Biochemist: The target is a bacterial DUF4180 domain-containing protein: MPDVVQTRHGANVLMCAPDGPVIGDEQSAVDLMATLWGQDVQWLVLPVARLTEDFFVLRTKVAGAVVQKLQQYGFRVVIVGDIAAYVAQSTALRDFVYESNRGRQLWFVANEAELDARLSAAA

The starting minibinder is: SKEAKKILKYIKENYDEISQADINLMLKKIVKEGADEEDQEELLEIVKKQMKKGKKEGKMSKDQAQFAVDVLGKNNPELRKKLEKVFKEVMN

Here is the predicted structure of the unmutated complex.
């Protein structure tokens, strides 16, 4: 399935399909963004299936590398899916998710209903 | 190359009918495979049009225009210089 640009609650978002290429380093983040200039997209919605286990292991610094690269070019990021197992195994990840969700640049949500709730509230 | 010249001409002649995503992929591929000076001039005209139109329509931020410069100029310092000049002229 392709990644699709959609308008949701007045925001233009890239909805990434779960079966696309893995996003696990700076280069894969660059590849994700490579088609987006000129398309008025500010939000990137990444299902957990597009990410690696290392993304959710903070000491690997994969999450920092990927997210910081996307944010460098003005994109806000939403991770969609169930991460309970990762959070259960890491207090550092739990705290990171909590603090990220208090901001406006990186959100972790369980499903699309939560995504839509946050986009609506931010509008 | 002869293929790059055909693709660049196609983009210029059909700009409004090709999706921006497809244009971006074609430009990225041309640069990755190597663009001679004539191909670079044609590519620069297309990018300048993207930036002007995107800025006018409110559809391209400075960050996104900078990303285009960074991607297309990654492995070609002379092309990057020309892209940065276009960016400064159009995006301020």
């Amino acid at each position: 399935m392709p990644d699709v640009v959609q308008t949701r609650h007045g925001a233009n978002v890239l909805m990434c399909a779960p079966d696309g290429p893995v996003i696990g380093d700076e280069q894969s983040a660059v590849d994700l963004m490579a088609t987006l200039w000129g398309q008025d997209v500010q939000w990137l919605v990444l299902p957990v299936a597009r990410l690696t286990e290392d993304f959710f292991v903070l000491r690997t610094k994969v999450a920092g590398a990927v997210v910081q690269k996307l944010q460098q070019y003005g994109f806000r990021v939403v991770i969609v899916g169930d991460i309970a197992a990762y959070v259960a195994q890491s207090t550092a990840l739990r705290d990171f998710v909590y603090e990220s969700n208090r901001g406006r640049q990186l959100w972790f949500v369980a499903n699309e209903a939560e995504l839509d709730a946050r986009l609506s509230a931010a509008a | 190359s002869k293929e790059a010249k055909k693709i660049l001409k196609y983009i210029k002649e059909n700009y409004d009918e090709i999706s921006q995503a497809d244009i971006n992929l074609m430009l990225k591929k041309i640069v990755k495979e190597g663009a001679d000076e004539e191909d670079q001039e044609e590519l620069l005209e297309i990018v300048k049009k993207q930036m002007k139109k995107g800025k006018k329509e409110g559809k391209m931020s400075k960050d996104q225009a900078q990303f285009a410069v960074d991607v297309l100029g990654k492995n070609n310092p002379e092309l990057r210089k020309k892209l940065e000049k276009v960016f400064k002229e159009v995006m301020n």

Structural biologist: Every structure and binding outcome here is a prediction from a modelled interface, and none is measured.

Biochemist: The first design puts p.Lys59Tyr and p.Phe67Tyr into the binder. What happens?

Structural biologist: Loop residue Lys59 lies against target Asp40, their backbones hydrogen-bonded. Phe67, on helix 4, nestles among target Val30, Met33, Ala34, Trp37 and Tyr73. The pair gives a large predicted loss, with no reliable binding pose. Burying a hydroxyl in that greasy patch may be costly, though either substitution could be responsible.

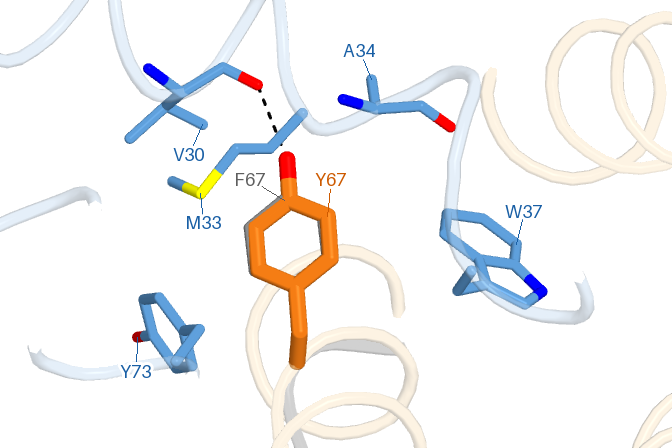
The p.Phe67Tyr substitution, old side chain gray and new orange, is shown with target Val30, Met33, Ala34, Trp37 and Tyr73 in blue. Each close-up shows one of several predicted models, with close polar atoms joined by dashes; a bond that most other predictions lack is treated as absent in the text.

Biochemist: What about p.Asn24Asp with p.Gln50Met?

Structural biologist: Asn24, on helix 2, hydrogen-bonds to the target backbone at Thr35 and Trp37. Both it and Gln50, on helix 3, also bond to that tryptophan's side chain. Predicted affinity is far lower, and the binder's placement becomes uncertain. Neither new side chain can donate a hydrogen bond, which may undo this network.

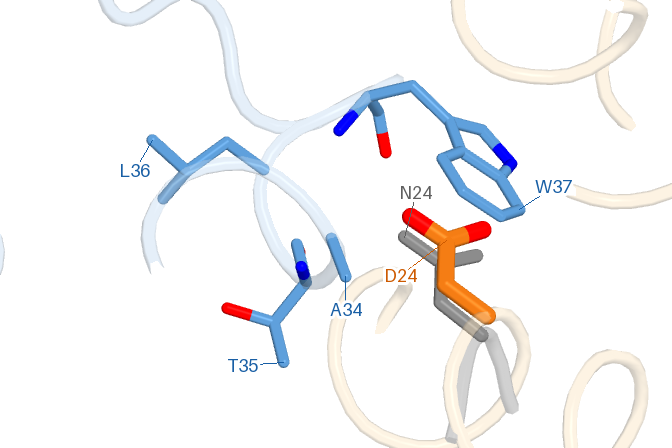
The p.Asn24Asp variant is laid onto the parent's pose beside target Thr35 and Trp37.

Biochemist: And p.Asn24Arg alone?

Structural biologist: Replacing the same link to target Thr35 and Trp37 is expected to reduce affinity sharply. No dependable pose emerges. Arginine can donate hydrogen bonds, but is probably too long to stand in for a compact amide.

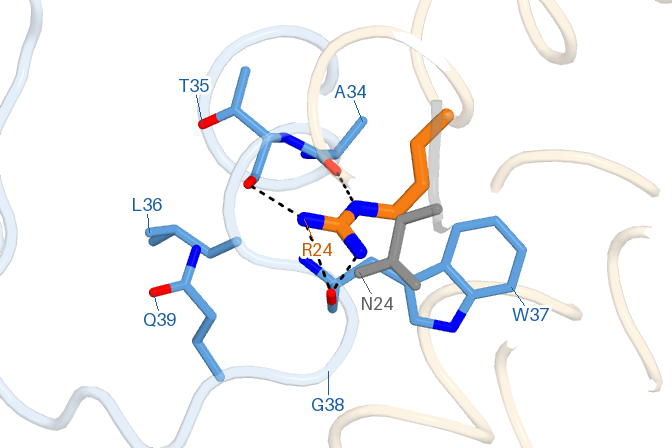
The p.Asn24Arg site appears with target residues Ala34 through Gln39.

Biochemist: How do p.Gln64Leu and p.Gln66Glu fare?

Structural biologist: On helix 4, Gln64 hydrogen-bonds to the backbone of target Val41, while Gln66 only grazes target Tyr73. The predicted loss is large, leaving no convincing complex. Leucine's side chain cannot make that bond, although the added charge could also contribute.

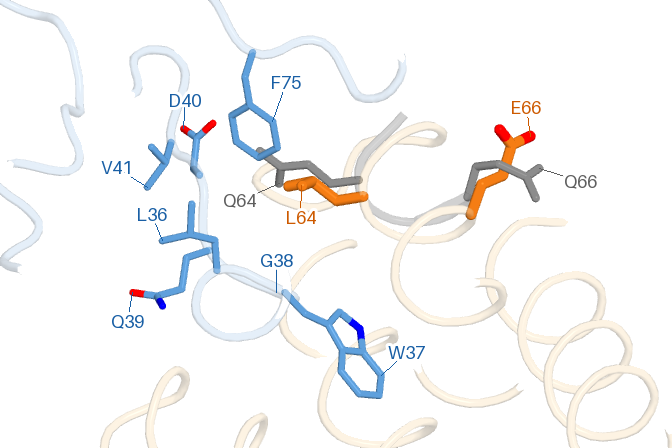
Both p.Gln64Leu and p.Gln66Glu are drawn with target Leu36 through Val41, and Phe75.

Biochemist: What does p.Gln64Ile do by itself?

Structural biologist: It replaces the glutamine bonded to target Val41, and predicted affinity is much lower, with no settled pose. This suggests that the target backbone here needs a polar partner.

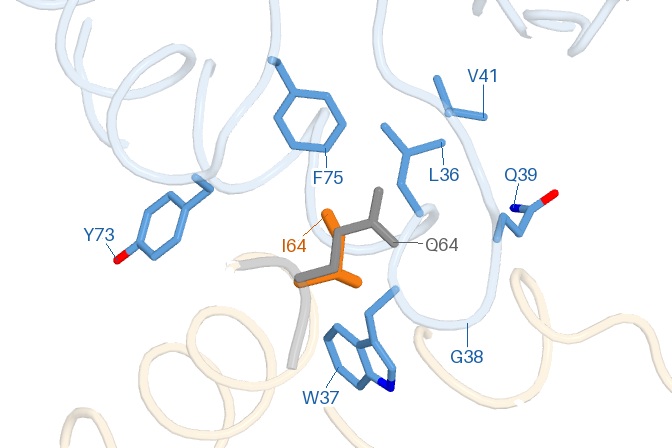
The p.Gln64Ile site is shown with target Trp37, Gly38, Gln39 and Val41.

Biochemist: Suppose we take p.Lys28Trp with p.Arg80His?

Structural biologist: Lys28, on helix 2, forms a salt bridge with target Asp31 and touches target Ala34. Arg80, on helix 5, has no lasting contact. There is a large predicted loss, and the binder cannot be placed reliably. Trading a charge pair for a bulky ring is the likelier cause, but it is not isolated.

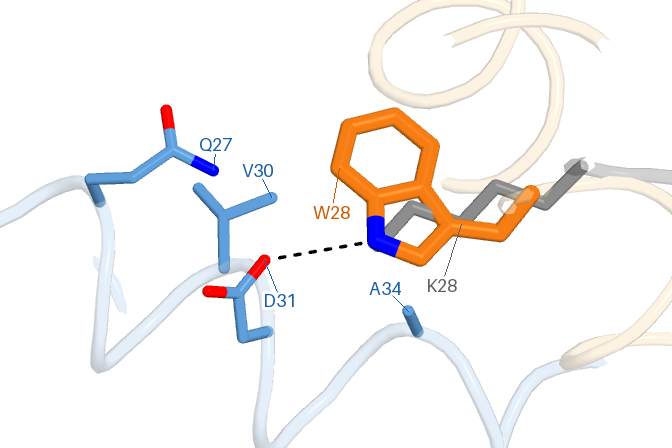
The p.Lys28Trp site appears with target Gln27, Val30, Asp31 and Ala34.

Biochemist: And p.Lys59Arg plus p.Phe67Arg?

Structural biologist: Lys59 adjoins target Asp40, and Phe67 occupies the hydrophobic patch around target Met33. Predicted affinity falls steeply, without a trustworthy pose. The loop substitution conserves charge, so I suspect the cost of burying Arg67.

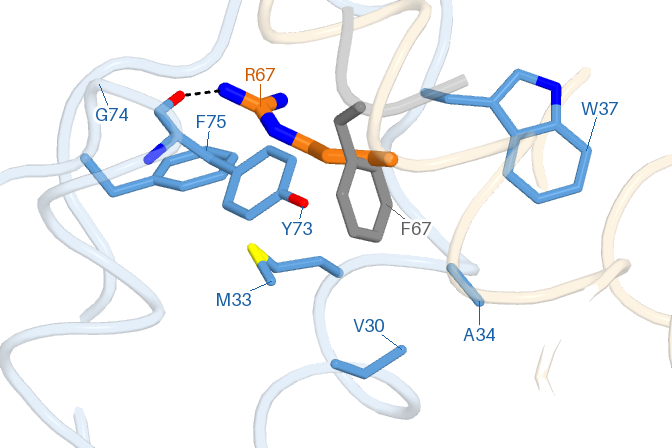
The p.Phe67Arg substitution is drawn among target Val30, Met33, Trp37, Tyr73 and Phe75.

Biochemist: What comes of p.Lys28Arg with p.Lys53Glu?

Structural biologist: Lys28 contacts target Asp31 and Ala34, whereas Lys53, on helix 3, has no steady partner on the target. This is a predicted gain, and the design becomes the parent. Arg28 keeps the salt bridge and packing, and Glu53 stays unengaged. Binder Ala21 now meets target Thr35, and binder Gln64 switches its bond from target Val41 to Leu36. Arginine's broad charged group may suit the aspartate better, though the two effects are not separated.

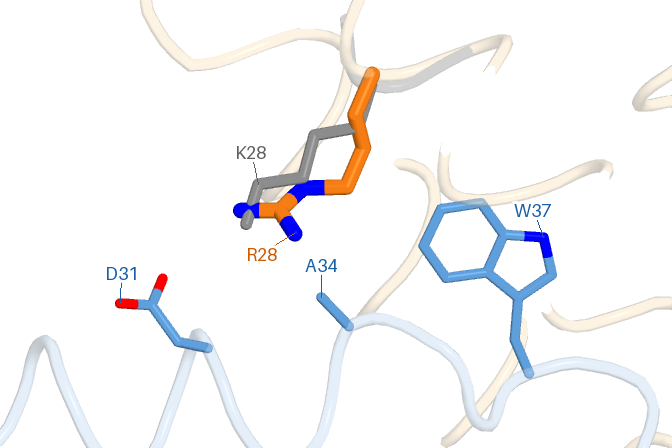
The p.Lys28Arg site is shown with target Asp31, Ala34 and Trp37.

Biochemist: On that parent, what about p.Lys74Glu?

Structural biologist: Lys74, in a loop, only brushes target Gln27. Predicted affinity is higher, so the substitution is carried forward. Glu74 makes no steady contact, and binder Gln64 loses its bond to target Leu36, so the contacts do not explain the gain.

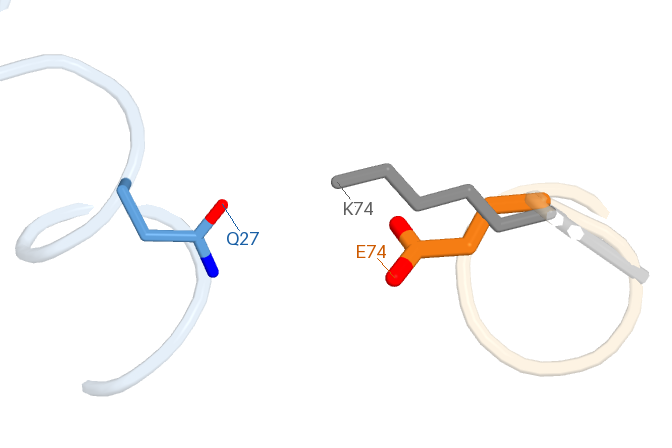
The p.Lys74Glu site appears with target Gln27.

Biochemist: How about p.Met51Leu together with p.Arg80His?

Structural biologist: Neither Met51, on helix 3, nor Arg80 consistently reaches the target. The pair is expected to enhance affinity, and both join the parent. Leu51 now rests against target Trp37, as does binder Gln20, and the pose shifts. Binder Asn24 exchanges its backbone partners, target Thr35 and Trp37, for Ala34. Better enclosure of the tryptophan is a plausible reason, but His80 may contribute.

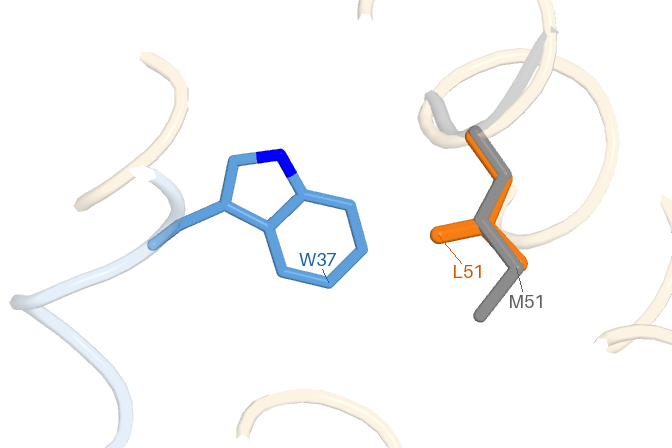
The p.Met51Leu site is shown beside target Trp37, with the old binder laid onto the new pose.

Biochemist: What follows from p.Val71Trp and p.Glu74Gln?

Structural biologist: Val71, on helix 4, fits against target Val30, Met33, Ala34 and Tyr73. In the shifted pose, binder Glu74 touches target Val30, forms a salt bridge with target Lys69 and hydrogen-bonds to target Tyr73. Predicted affinity is far lower, with no well-defined pose. Tryptophan may overfill the valine's space, and glutamine gives up the charge pair. Either could matter.

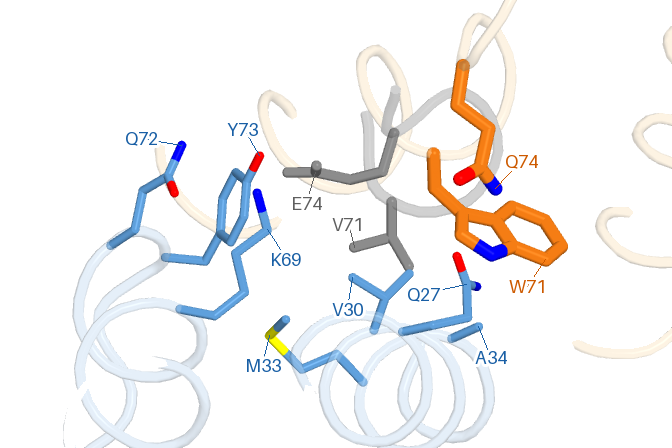
Both p.Val71Trp and p.Glu74Gln are drawn with target Val30, Met33, Ala34, Lys69 and Tyr73.

Biochemist: And p.Tyr15Phe?

Structural biologist: Tyr15 sits on helix 1, away from the interface. Predicted affinity is essentially unchanged, and the parent keeps tyrosine. Phenylalanine makes no contact either, so the hydroxyl seems unimportant for binding.

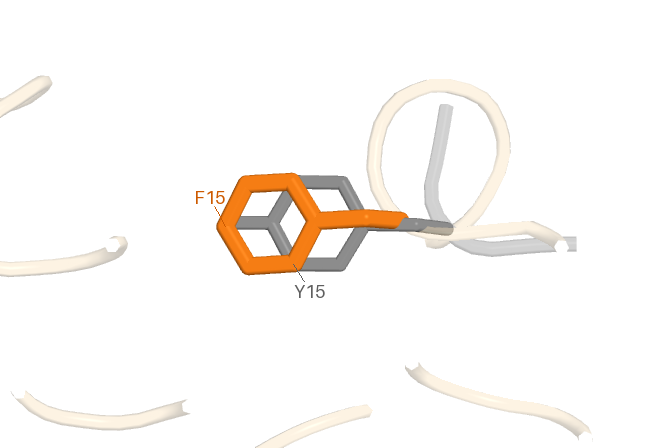
The p.Tyr15Phe site has no target residue near enough to draw.

Biochemist: What does p.Gln20His do?

Structural biologist: Gln20, on helix 2, leans on target Trp37. The result is a predicted gain, making this design the parent. His20 touches the same residue, and its flat ring may fit the indole better than a flexible amide does.

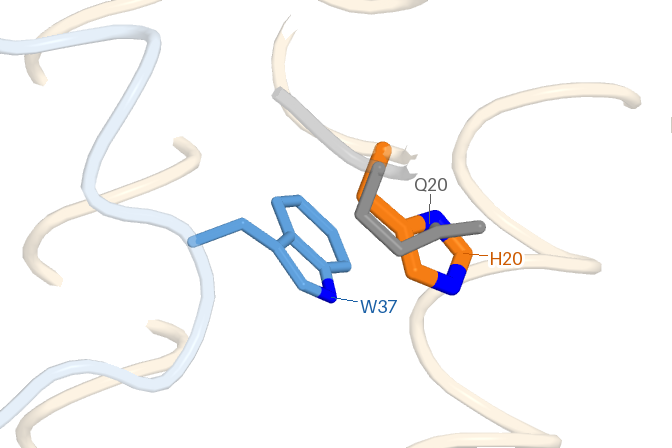
The p.Gln20His site appears beside target Trp37.

Biochemist: How does p.Phe67Met fare?

Structural biologist: Phe67 now contacts target Met33, Tyr73 and Phe75. The predicted loss is large. Met67 keeps both aromatic neighbours but loses target Met33. Hydrophobicity alone appears insufficient, and the phenyl ring's shape probably lets it span the patch.

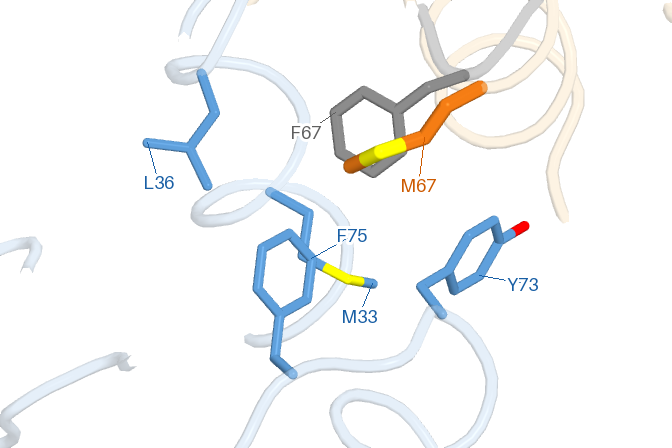
The p.Phe67Met substitution is drawn with target Met33, Leu36, Tyr73 and Phe75.

Biochemist: What about the reversion p.Arg28Lys?

Structural biologist: Arg28 lies across target Val30 and Ala34 while pairing with target Asp31. Restoring lysine is expected to reduce affinity greatly, and no reliable pose remains. Lysine makes that salt bridge in the starting design, so this parent seems to depend on arginine's reach and broader surface as well as its charge.

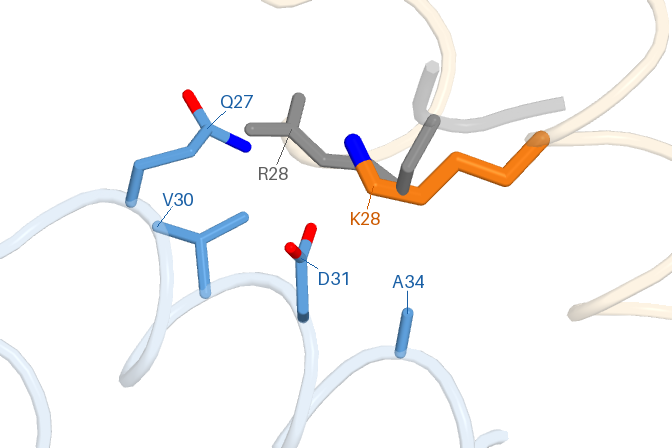
The p.Arg28Lys site is shown with target Gln27, Val30, Asp31 and Ala34.

Biochemist: And p.Lys59Tyr on its own?

Structural biologist: In this parent, Lys59 just skims target Gly38. Predicted affinity is much lower. Tyr59 settles against target Gly38 and Asp40, while binder Glu74 loses its packing against target Lys69. Removing a positive charge near the aspartate may cost more than the ring's contacts return.

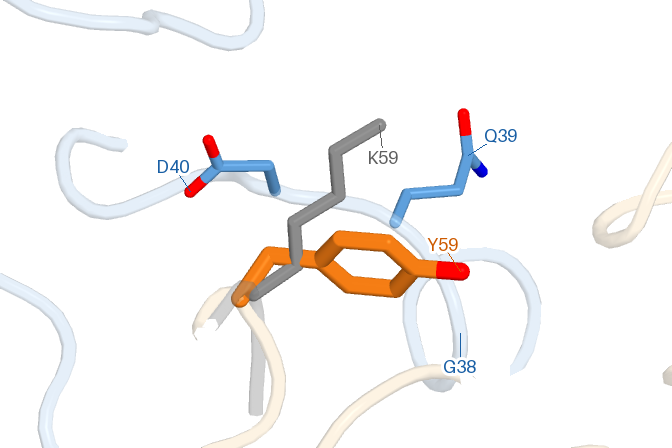
The p.Lys59Tyr site appears with target Gly38, Gln39 and Asp40, the old binder laid onto the new pose.

Biochemist: What if p.Leu25His accompanies p.Lys59Tyr?

Structural biologist: Leu25, on helix 2, rests on target Asp31 and Thr35, and Lys59 hardly reaches target Gly38. Against the parent, this is a large predicted loss. The pose shifts, and His25 has no steady contact. Tyr59 lies along target Gly38, Gln39 and Asp40, bonding to the glycine's backbone. Binder Asn24 gains hydrogen bonds to target Trp37, but binder His20 leaves that tryptophan for Gly38, and binder Arg28 loses target Val30. The new bonds apparently cannot make up for disturbed packing, though the tyrosine is already costly alone.

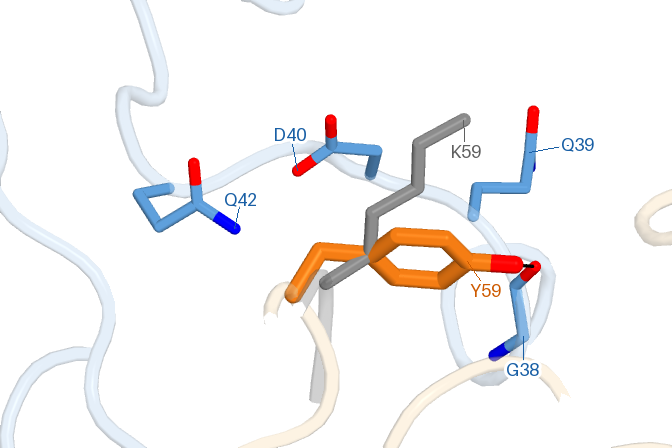
The p.Lys59Tyr site is drawn with target Gly38, Gln39, Asp40 and Gln42, the old binder laid onto the new pose.

Biochemist: Which design is best overall?

Structural biologist: The one carrying p.Gln20His, p.Lys28Arg, p.Met51Leu, p.Lys53Glu, p.Lys74Glu and p.Arg80His. Its predicted affinity is far higher than the starting design's, and its interface is modelled with confidence. Its sequence is: SKEAKKILKYIKENYDEISHADINLMLRKIVKEGADEEDQEELLEIVKKQLKEGKKEGKMSKDQAQFAVDVLGENNPELHKKLEKVFKEVMN

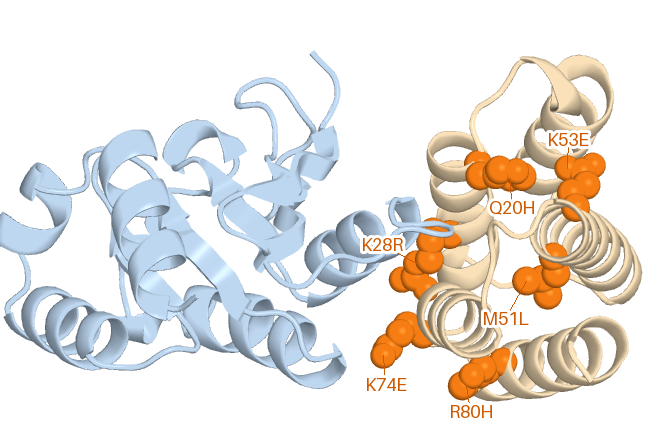
The final complex shows the target in pale blue and the binder in pale orange, with side chains that differ from the start as orange spheres.

Biochemist: So what does this target want from a binder?

Structural biologist: The predictions favor close packing at two sites. Target Trp37 is surrounded by binder His20, Gln50, Leu51, Met60 and Ala68, with histidine preferred over glutamine at 20. The patch around target Met33 and Tyr73 takes binder Phe67 and Val71, apparently suiting a plain aromatic ring beside a small hydrophobic side chain.

Around those sites, they favor binder amides at 24 and 64 to bond with the target backbone, arginine at 28 to pair with target Asp31, and glutamate at 74, which ends up facing target Lys69. Binder Glu53 and His80 have no demonstrated role of their own.

They argue against giving the binder arginine at 24, tyrosine at 59, isoleucine at 64 or methionine at 67, and against returning to lysine at 28. Aspartate at 24, histidine at 25, tryptophan at 28 or 71 and polar groups at 67 also look unfavorable, though that evidence comes only from paired substitutions.